The binder covers a patch of helices and loops on the phosphopantetheine-binding protein of Fibrisoma montanum, where aspartates and glutamates lie among hydrophobic and small polar side chains.

Target: MVHRLASIFEDMGIPASKLTDDADLTSQLELDELDLVNLQLQIELVFSLYLTNQQWSTIRTVGQLRQTLTHRTRKGMKIKAL

Starting antibody Fv: VH: QVQLQESGPGLVKPSETLSLTCTVSGGSISSSKISWGWIRQPPGKGLEWIGSILHTGLSVYNPSLKSRVTISVDTSKNQFSLKMNSMTAADTAVYYCARKNRLRDSSSGSSLPRGLDYWGQGTLVTVSS VL: QSALTQPPSVSGAPGQRVAISCTGSSANSFSSRSVHWYQQLPRTAPKLLIYGTSNRPSGVPDRFSGSQSGTSASLVITGLQPEDEADYFCQSRDSSTSLPVFGTGTKVTVL

Structure prediction before any mutation:
Amino acid sequence: MVHRLASIFEDMGIPASKLTDDADLTSQLELDELDLVNLQLQIELVFSLYLTNQQWSTIRTVGQLRQTLTHRTRKGMKIKAL
Amino acid sequence: QVQLQESGPGLVKPSETLSLTCTVSGGSISSSKISWGWIRQPPGKGLEWIGSILHTGLSVYNPSLKSRVTISVDTSKNQFSLKMNSMTAADTAVYYCARKNRLRDSSSGSSLPRGLDYWGQGTLVTVSS
Amino acid sequence: QSALTQPPSVSGAPGQRVAISCTGSSANSFSSRSVHWYQQLPRTAPKLLIYGTSNRPSGVPDRFSGSQSGTSASLVITGLQPEDEADYFCQSRDSSTSLPVFGTGTKVTVL
Repeated sequence: MVHRLASIFEDMGIPASKLTDDADLTSQLELDELDLVNLQLQIELVFSLYLTNQQWSTIRTVGQLRQTLTHRTRKGMKIKAL
Repeated sequence: QVQLQESGPGLVKPSETLSLTCTVSGGSISSSKISWGWIRQPPGKGLEWIGSILHTGLSVYNPSLKSRVTISVDTSKNQFSLKMNSMTAADTAVYYCARKNRLRDSSSGSSLPRGLDYWGQGTLVTVSS
Repeated sequence: QSALTQPPSVSGAPGQRVAISCTGSSANSFSSRSVHWYQQLPRTAPKLLIYGTSNRPSGVPDRFSGSQSGTSASLVITGLQPEDEADYFCQSRDSSTSLPVFGTGTKVTVL
């Protein structure tokens, strides 16, 4: 959900105040090449989902990321262990 | 003080594999706040990023080189390495290893990547028949 | 292909001000990104000079400054000194992939 996503970014040193819907992951949040790969891995782990490279490549902003996660968690409901 | 030192052969024959090692001293390679990179510079020319690696083994490569490059890390030796297959004369360059500090200062609310703050001295690799 | 463009050379007399530009080969991919600058003295490795567009690491004199406006970044050296004669490279990241991209390099000559 949204607060779980904010925790991933906080662990990367990016405060919630910067996570506006139009915030670009590379140009505005300045995630580097390794940050992007790590972000994808953490999202897949925390939300128990899989993103193809094609799906990941279409995501440019935090808003687009939130929208993707909302559709995927509703479509493929999963029960998280504790 | 952190120091980086490249080691490996200075001469490689065409079609052979280059193998270089970067030894890190004065600091640990095992840090989530640090990434490690390989950069090359043909004589008299500019800098080209080859690839980057975390101490966990997570790596990303320059797409133009990706098919023939492998970067690896050995945390027990405090080293990371570059292998580049199918060397040609166009690969003649000085090869550098470098460190990137990825620390973000959450107190400012906006910390920026710090660039490549430590470099090895470089090693010239010549590809010649 | 997507190197950042820099003038090949600039020159100035001791005490003068010189500026080095760094612009993206793609008009829009560069405009709000941090730029790093490296100084490469003859026959030496590059040294980080400016990071995050305008920040100086410890030990870099305040006569070196960086800024960014629109689609370009600038490194300024005031009070030019003989030891500033070197090659200078900018570095940023591709806006979509975040892959590192270096500038073409600028030789600074002190007259």

Binder residues are marked HC (heavy chain) or LC (light chain) and numbered sequentially along each chain; unmarked residues belong to the target. All structures and binding outcomes here are computed, not measured, and may be mistaken. Each candidate is built on the incumbent, the best design so far, and compared with it.

HC P113 rests against E30, and LC S34 hydrogen-bonds to the same glutamate. What follows from the swaps HC P113E/LC S34D?

Result: The candidate is inferior by the score and is dropped. HC E113 sits near D32, LC D34 sits near E30, and LC R93 loses its salt bridge to E30. Repulsion between like charges is the likely cause, though neither swap is tested alone.

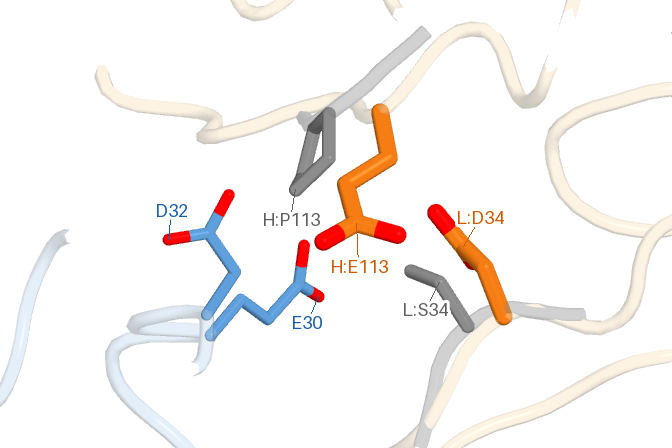
HC P113E/LC S34D beside E30 and D32, with old side chains gray, new ones orange and target residues blue. Here and below, any dashes link polar atoms that lie close in one sampled model; a bond that most other predictions lack is treated as absent in the text.

HC L58 lies against V37 and N38, while HC R104 pairs with D35 and hydrogen-bonds to the backbone of M12 and E30. How does HC L58F/HC R104Y fare?

Result: Inferior by the score, so the starting design stays. The pose shifts, with HC F58 meeting V37 and L41 and HC Y104 meeting P15. The arginine's polar links disappear, as does the HC R102 bridge to D32. These losses may matter, but the phenylalanine could share the blame.

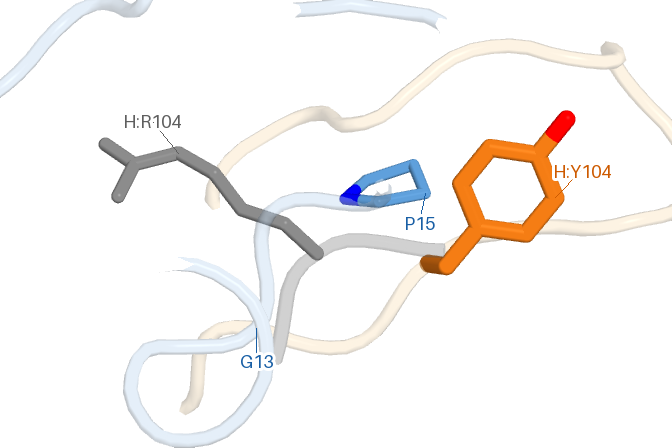
HC R104Y near G13 and P15, with the old binder laid onto the new pose.

In CDR-L3, LC S96 makes a backbone hydrogen bond to R60. What does LC S96E do?

Result: It ties by the score and is not kept. The glutamate finds no lasting partner, and LC S98 leaves D32. The bond to R60 appears dispensable.

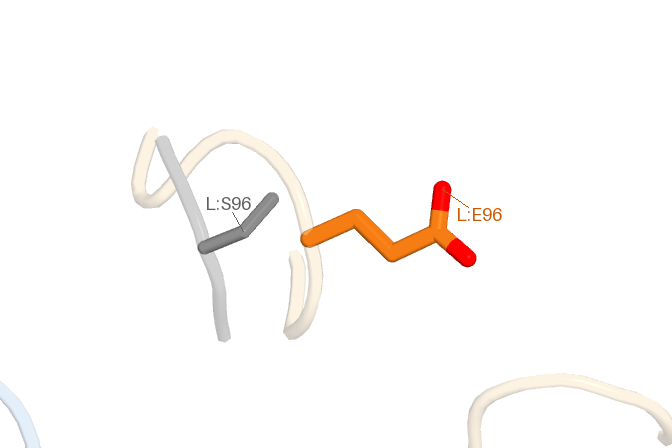
LC S96E, with the old binder laid onto the new pose and no target residue close enough to draw.

Next to HC L58, which touches V37 and N38, HC S59 only grazes L34. How does HC L58E/HC S59E compare?

Result: By the score the pair is inferior, and it is discarded. HC E58 lies against V37 and L41, HC E59 remains peripheral, and HC R102 loses its bridge to D32. Added negative charge probably suits neither these hydrophobic residues nor their acidic surroundings.

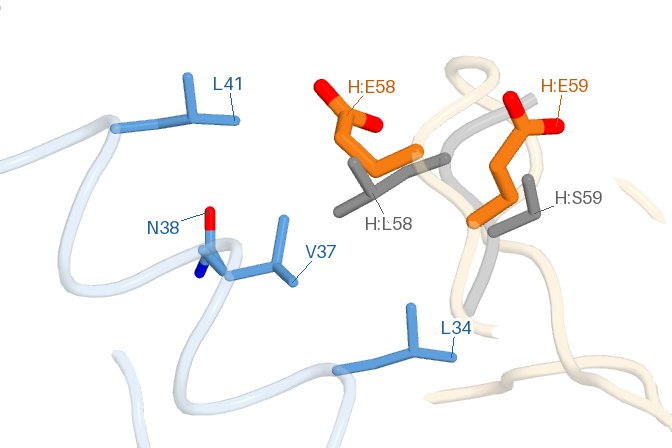
HC L58E/HC S59E with L34, V37, N38 and L41.

From CDR-H3, HC R102 forms salt bridges with D32 and D35. What happens with HC R102F?

Result: This candidate is far inferior by the score and is rejected. It cannot be placed reliably on the target, so its contacts are unknown. A nonpolar ring presumably leaves the carboxylates without a partner at this spot.

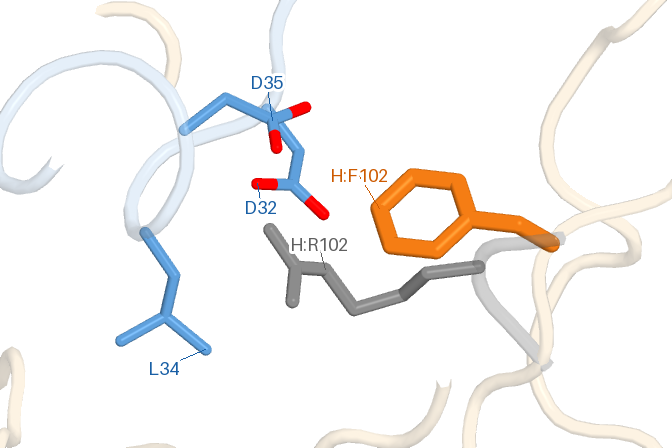
HC R102F laid onto the earlier pose, near D32, L34 and D35.

HC S52 hydrogen-bonds to E33 and touches L34, while HC G109 skims P15 and K18. Where does HC S52V/HC G109Y stand?

Result: It is inferior by the score, and the incumbent holds. HC V52 touches E33 and L34 but has no hydroxyl to offer, and HC Y109 hardly reaches K18. Either the missing hydrogen bond or the loss of glycine's flexibility in CDR-H3 could be responsible.

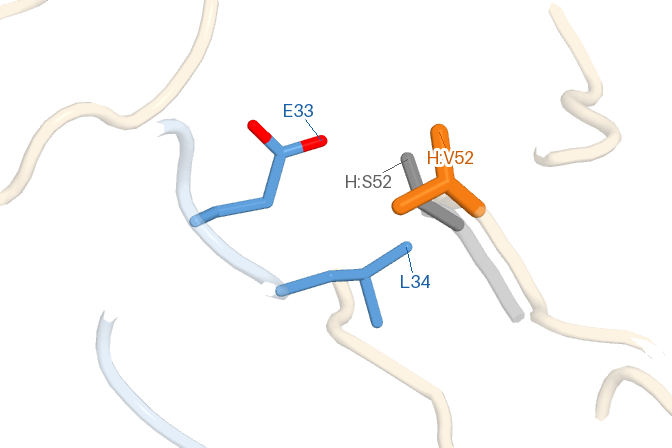
HC S52V next to E33 and L34.

What if HC R102, the partner of D32 and D35, undergoes the swap HC R102H?

Result: The score is about level, and arginine stays. Histidine hydrogen-bonds to D35. Elsewhere HC S32 gains a bond to the D11 backbone, while HC S52 lets go of E33 and L34. Set beside phenylalanine, this suggests that a polar link to D35 matters more than a full positive charge.

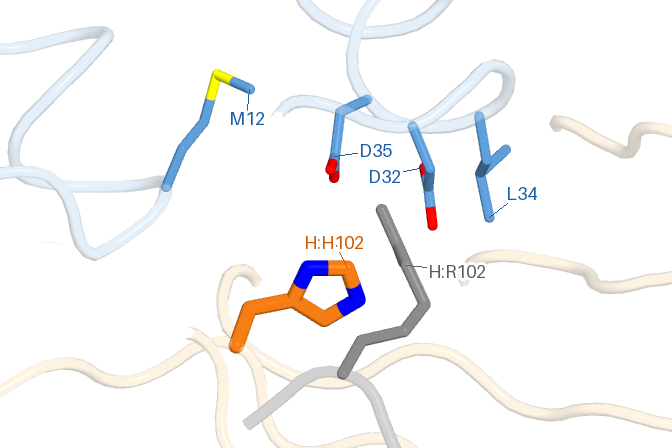
HC R102H among M12, D32, L34 and D35.

HC S110 in CDR-H3 only brushes K18, and LC L99 in CDR-L3 scarcely meets E33. What comes of HC S110G/LC L99P?

Result: Superior by the score, this pair becomes the incumbent. Both positions remain marginal contacts, but the pose shifts. HC K33 gains G13, HC L54 gains N38 and HC L58 gains L34, while HC S52 releases E33 and L34 and HC R102 loses its bridge to D32. Glycine loosens a backbone and proline restricts it, so altered loop shape is a plausible cause, with neither swap separately creditable.

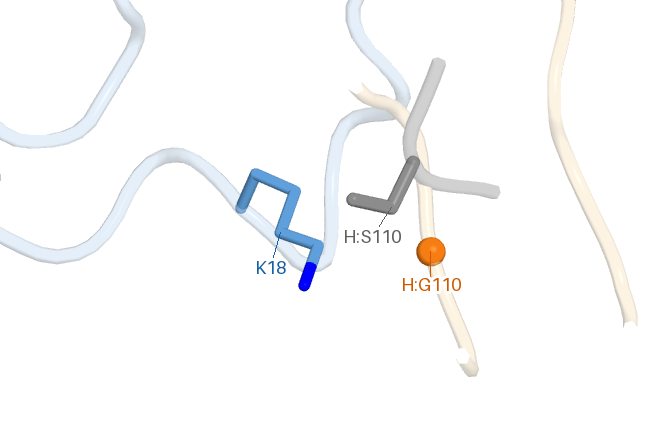
HC S110G beside K18.

In this pose, LC R93 hydrogen-bonds to the backbone of T26 and L31 and leans on D32. What is the effect of LC R93Y?

Result: The swap is superior by the score and is carried forward. Tyrosine keeps only the D32 contact, but LC R33 now bonds to the T26 backbone, HC S32 bonds to the D11 backbone, and HC R104 meets P15. HC R102 leaves I14. The benefit may come from the surrounding loops settling differently.

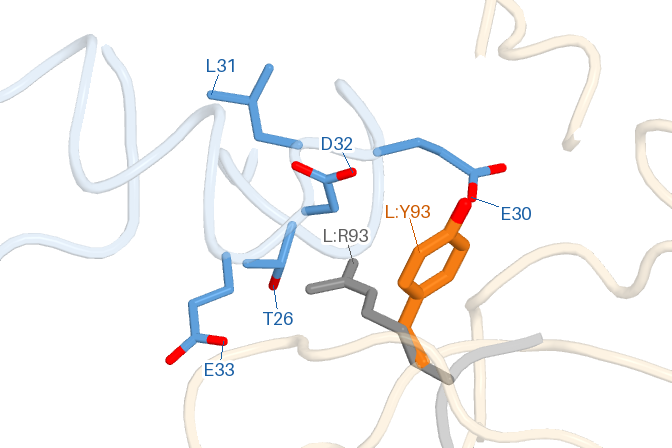
LC R93Y with T26, E30, L31, D32 and E33.

HC L58 in CDR-H2 now covers L34, V37 and N38. How does its isomer do in HC L58I?

Result: The two are comparable by the score, so leucine remains. Isoleucine keeps those contacts and adds L41, suggesting that either aliphatic shape fits this helix face.

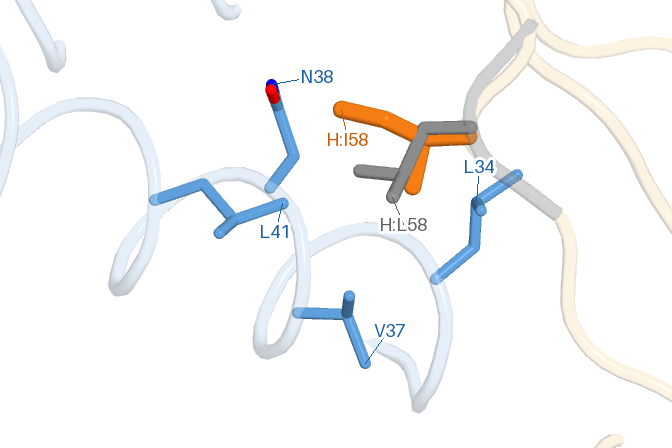
HC L58I against L34, V37, N38 and L41.

LC T97 sits against E33 and hydrogen-bonds to it. What does LC T97R bring?

Result: No clear change by the score, and threonine is retained. Arginine reaches L36 and bonds to the backbone of W56 and I59, but gives up E33. Other contacts go too, including the LC R33 bridge to E30, so gains and losses may cancel.

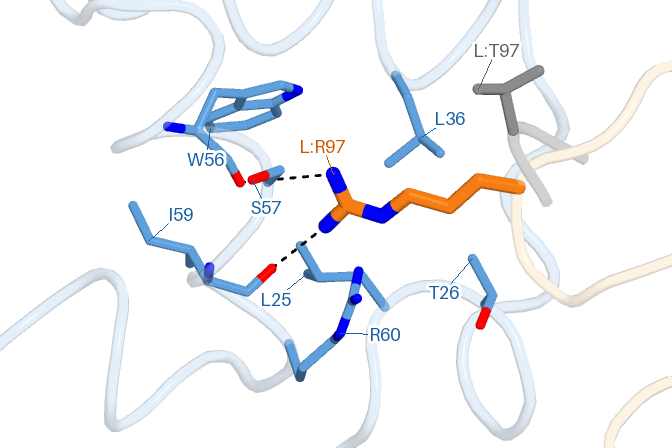
LC T97R with nearby residues including L36, W56 and I59.

In CDR-L1, LC S32 makes only glancing contact with S27. Does LC S32M alter the standing?

Result: The candidate is roughly even by the score and is set aside. Methionine settles against S27, but a small polar residue probably offers it little hydrophobic surface to bury.

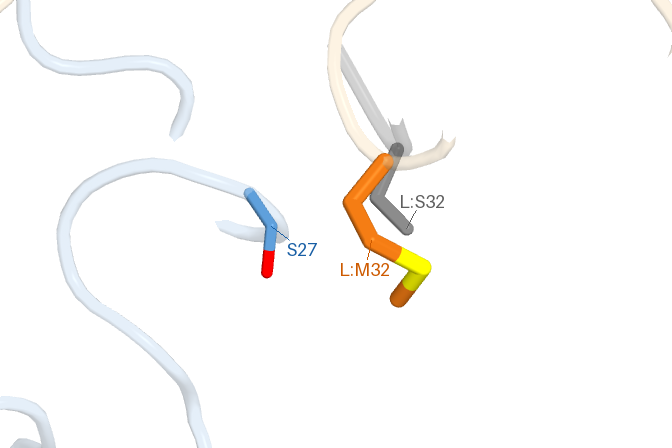
LC S32M near S27.

HC L58 still spans L34, V37 and N38. What is the outcome of HC L58D?

Result: Far inferior by the score; leucine stays. Aspartate holds only V37, and HC S32 and HC K33 lose D11 and G13 respectively. HC R104 trades P15 for polar links, including a bridge to D35. A short, charged side chain likely covers the hydrophobic patch poorly and is costly to strip of water, consistent with the earlier glutamate candidate.

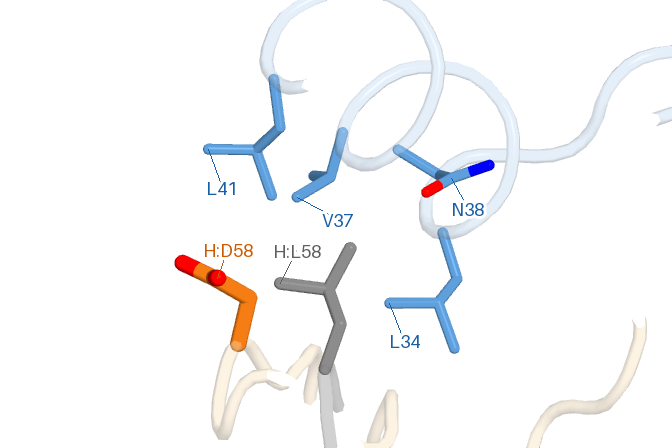
HC L58D facing L34, V37, N38 and L41.

HC V60 contacts E33 and L34, whereas HC L112 just skirts E30. How does HC V60A/HC L112I turn out?

Result: The pair proves far inferior by the score and is dropped. Alanine touches only E33, and HC I112 has no stable contact. HC L58 also loses L34, and LC T97 loses E33. Uncovering L34 is a likely cost, although an effect of the CDR-H3 swap cannot be excluded.

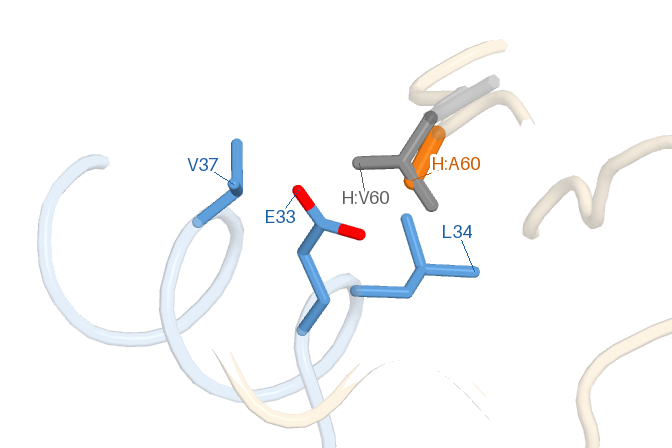
HC V60A with E33, L34 and V37.

In CDR-H1, HC S32 bonds to the D11 backbone and HC K33 lies along D11 and G13. What about HC S32L/HC K33Y?

Result: By the score it is far inferior, leaving the incumbent in place. Leucine loses the hydrogen bond and merely grazes N38 and Q42, while tyrosine meets D11, M12 and Q42. The LC R33 bridge to E30 and the LC T97 bond to E33 vanish, though HC K100 gains a bridge to D35. Added bulk, lost positive charge or both may unsettle the fit.

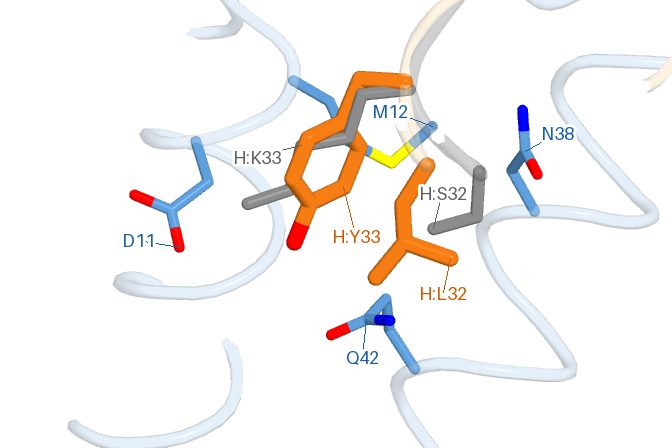
HC S32L/HC K33Y near D11, M12, N38 and Q42, with the old binder laid onto the new pose.

LC R33 lies against T26 and E30, forms a salt bridge with E30 and bonds to the backbone of T26 and L31. Where does LC R33Y land?

Result: On a par by the score, so it is not adopted. Tyrosine covers T26, E30 and L31 and keeps the L31 bond, while HC L58 gains L41 and LC S32 gains S27. Extra packing seems to offset the lost polar links.

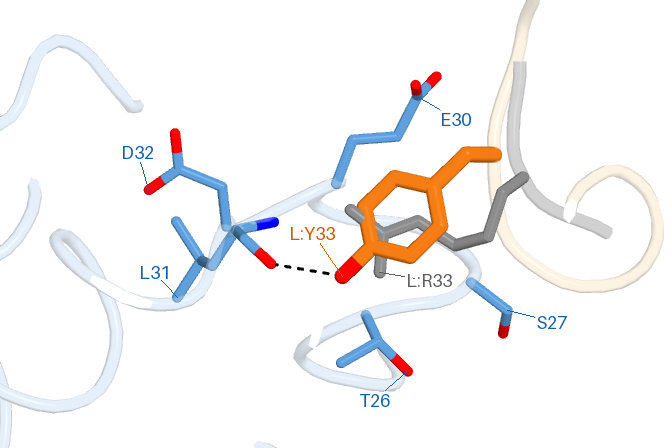
LC R33Y among T26, S27, E30, L31 and D32.

The best design overall carries HC S110G/LC R93Y/LC L99P. It is far superior to the start by the score, and its interface is confidently predicted.

Final design: VH: QVQLQESGPGLVKPSETLSLTCTVSGGSISSSKISWGWIRQPPGKGLEWIGSILHTGLSVYNPSLKSRVTISVDTSKNQFSLKMNSMTAADTAVYYCARKNRLRDSSSGGSLPRGLDYWGQGTLVTVSS VL: QSALTQPPSVSGAPGQRVAISCTGSSANSFSSRSVHWYQQLPRTAPKLLIYGTSNRPSGVPDRFSGSQSGTSASLVITGLQPEDEADYFCQSYDSSTSPPVFGTGTKVTVL

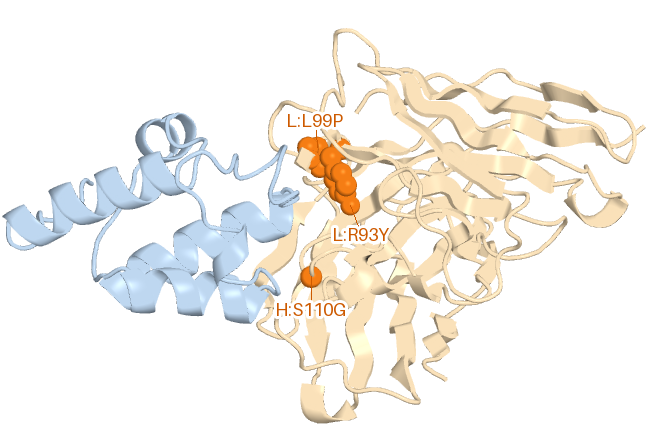
The final complex, with the target pale blue, the binder pale orange and side chains that differ from the start as orange spheres.

The predictions favor a binder that meets the target's acids with positive or hydrogen-bonding side chains: HC K100 at D32, arginine or histidine at HC 102 for D35, LC S34 at E30 and LC T97 at E33. They also favor aliphatic cover over L34, V37 and N38, supplied by HC L54, HC V60 and leucine or isoleucine at HC 58. Near D11, the small hydroxyl of HC S32 and the lysine of HC K33 are best kept together.

Positive charge is not needed everywhere. Tyrosine is preferred to arginine at LC 93 and matches it at LC 33, and the HC G110/LC P99 pair helps with little direct contact. For predicted binding, avoid acids facing E30, D32 or the hydrophobic patch, and avoid a nonpolar ring at HC 102. The paired swaps also caution against shrinking HC V60 or enlarging HC S32 and HC K33.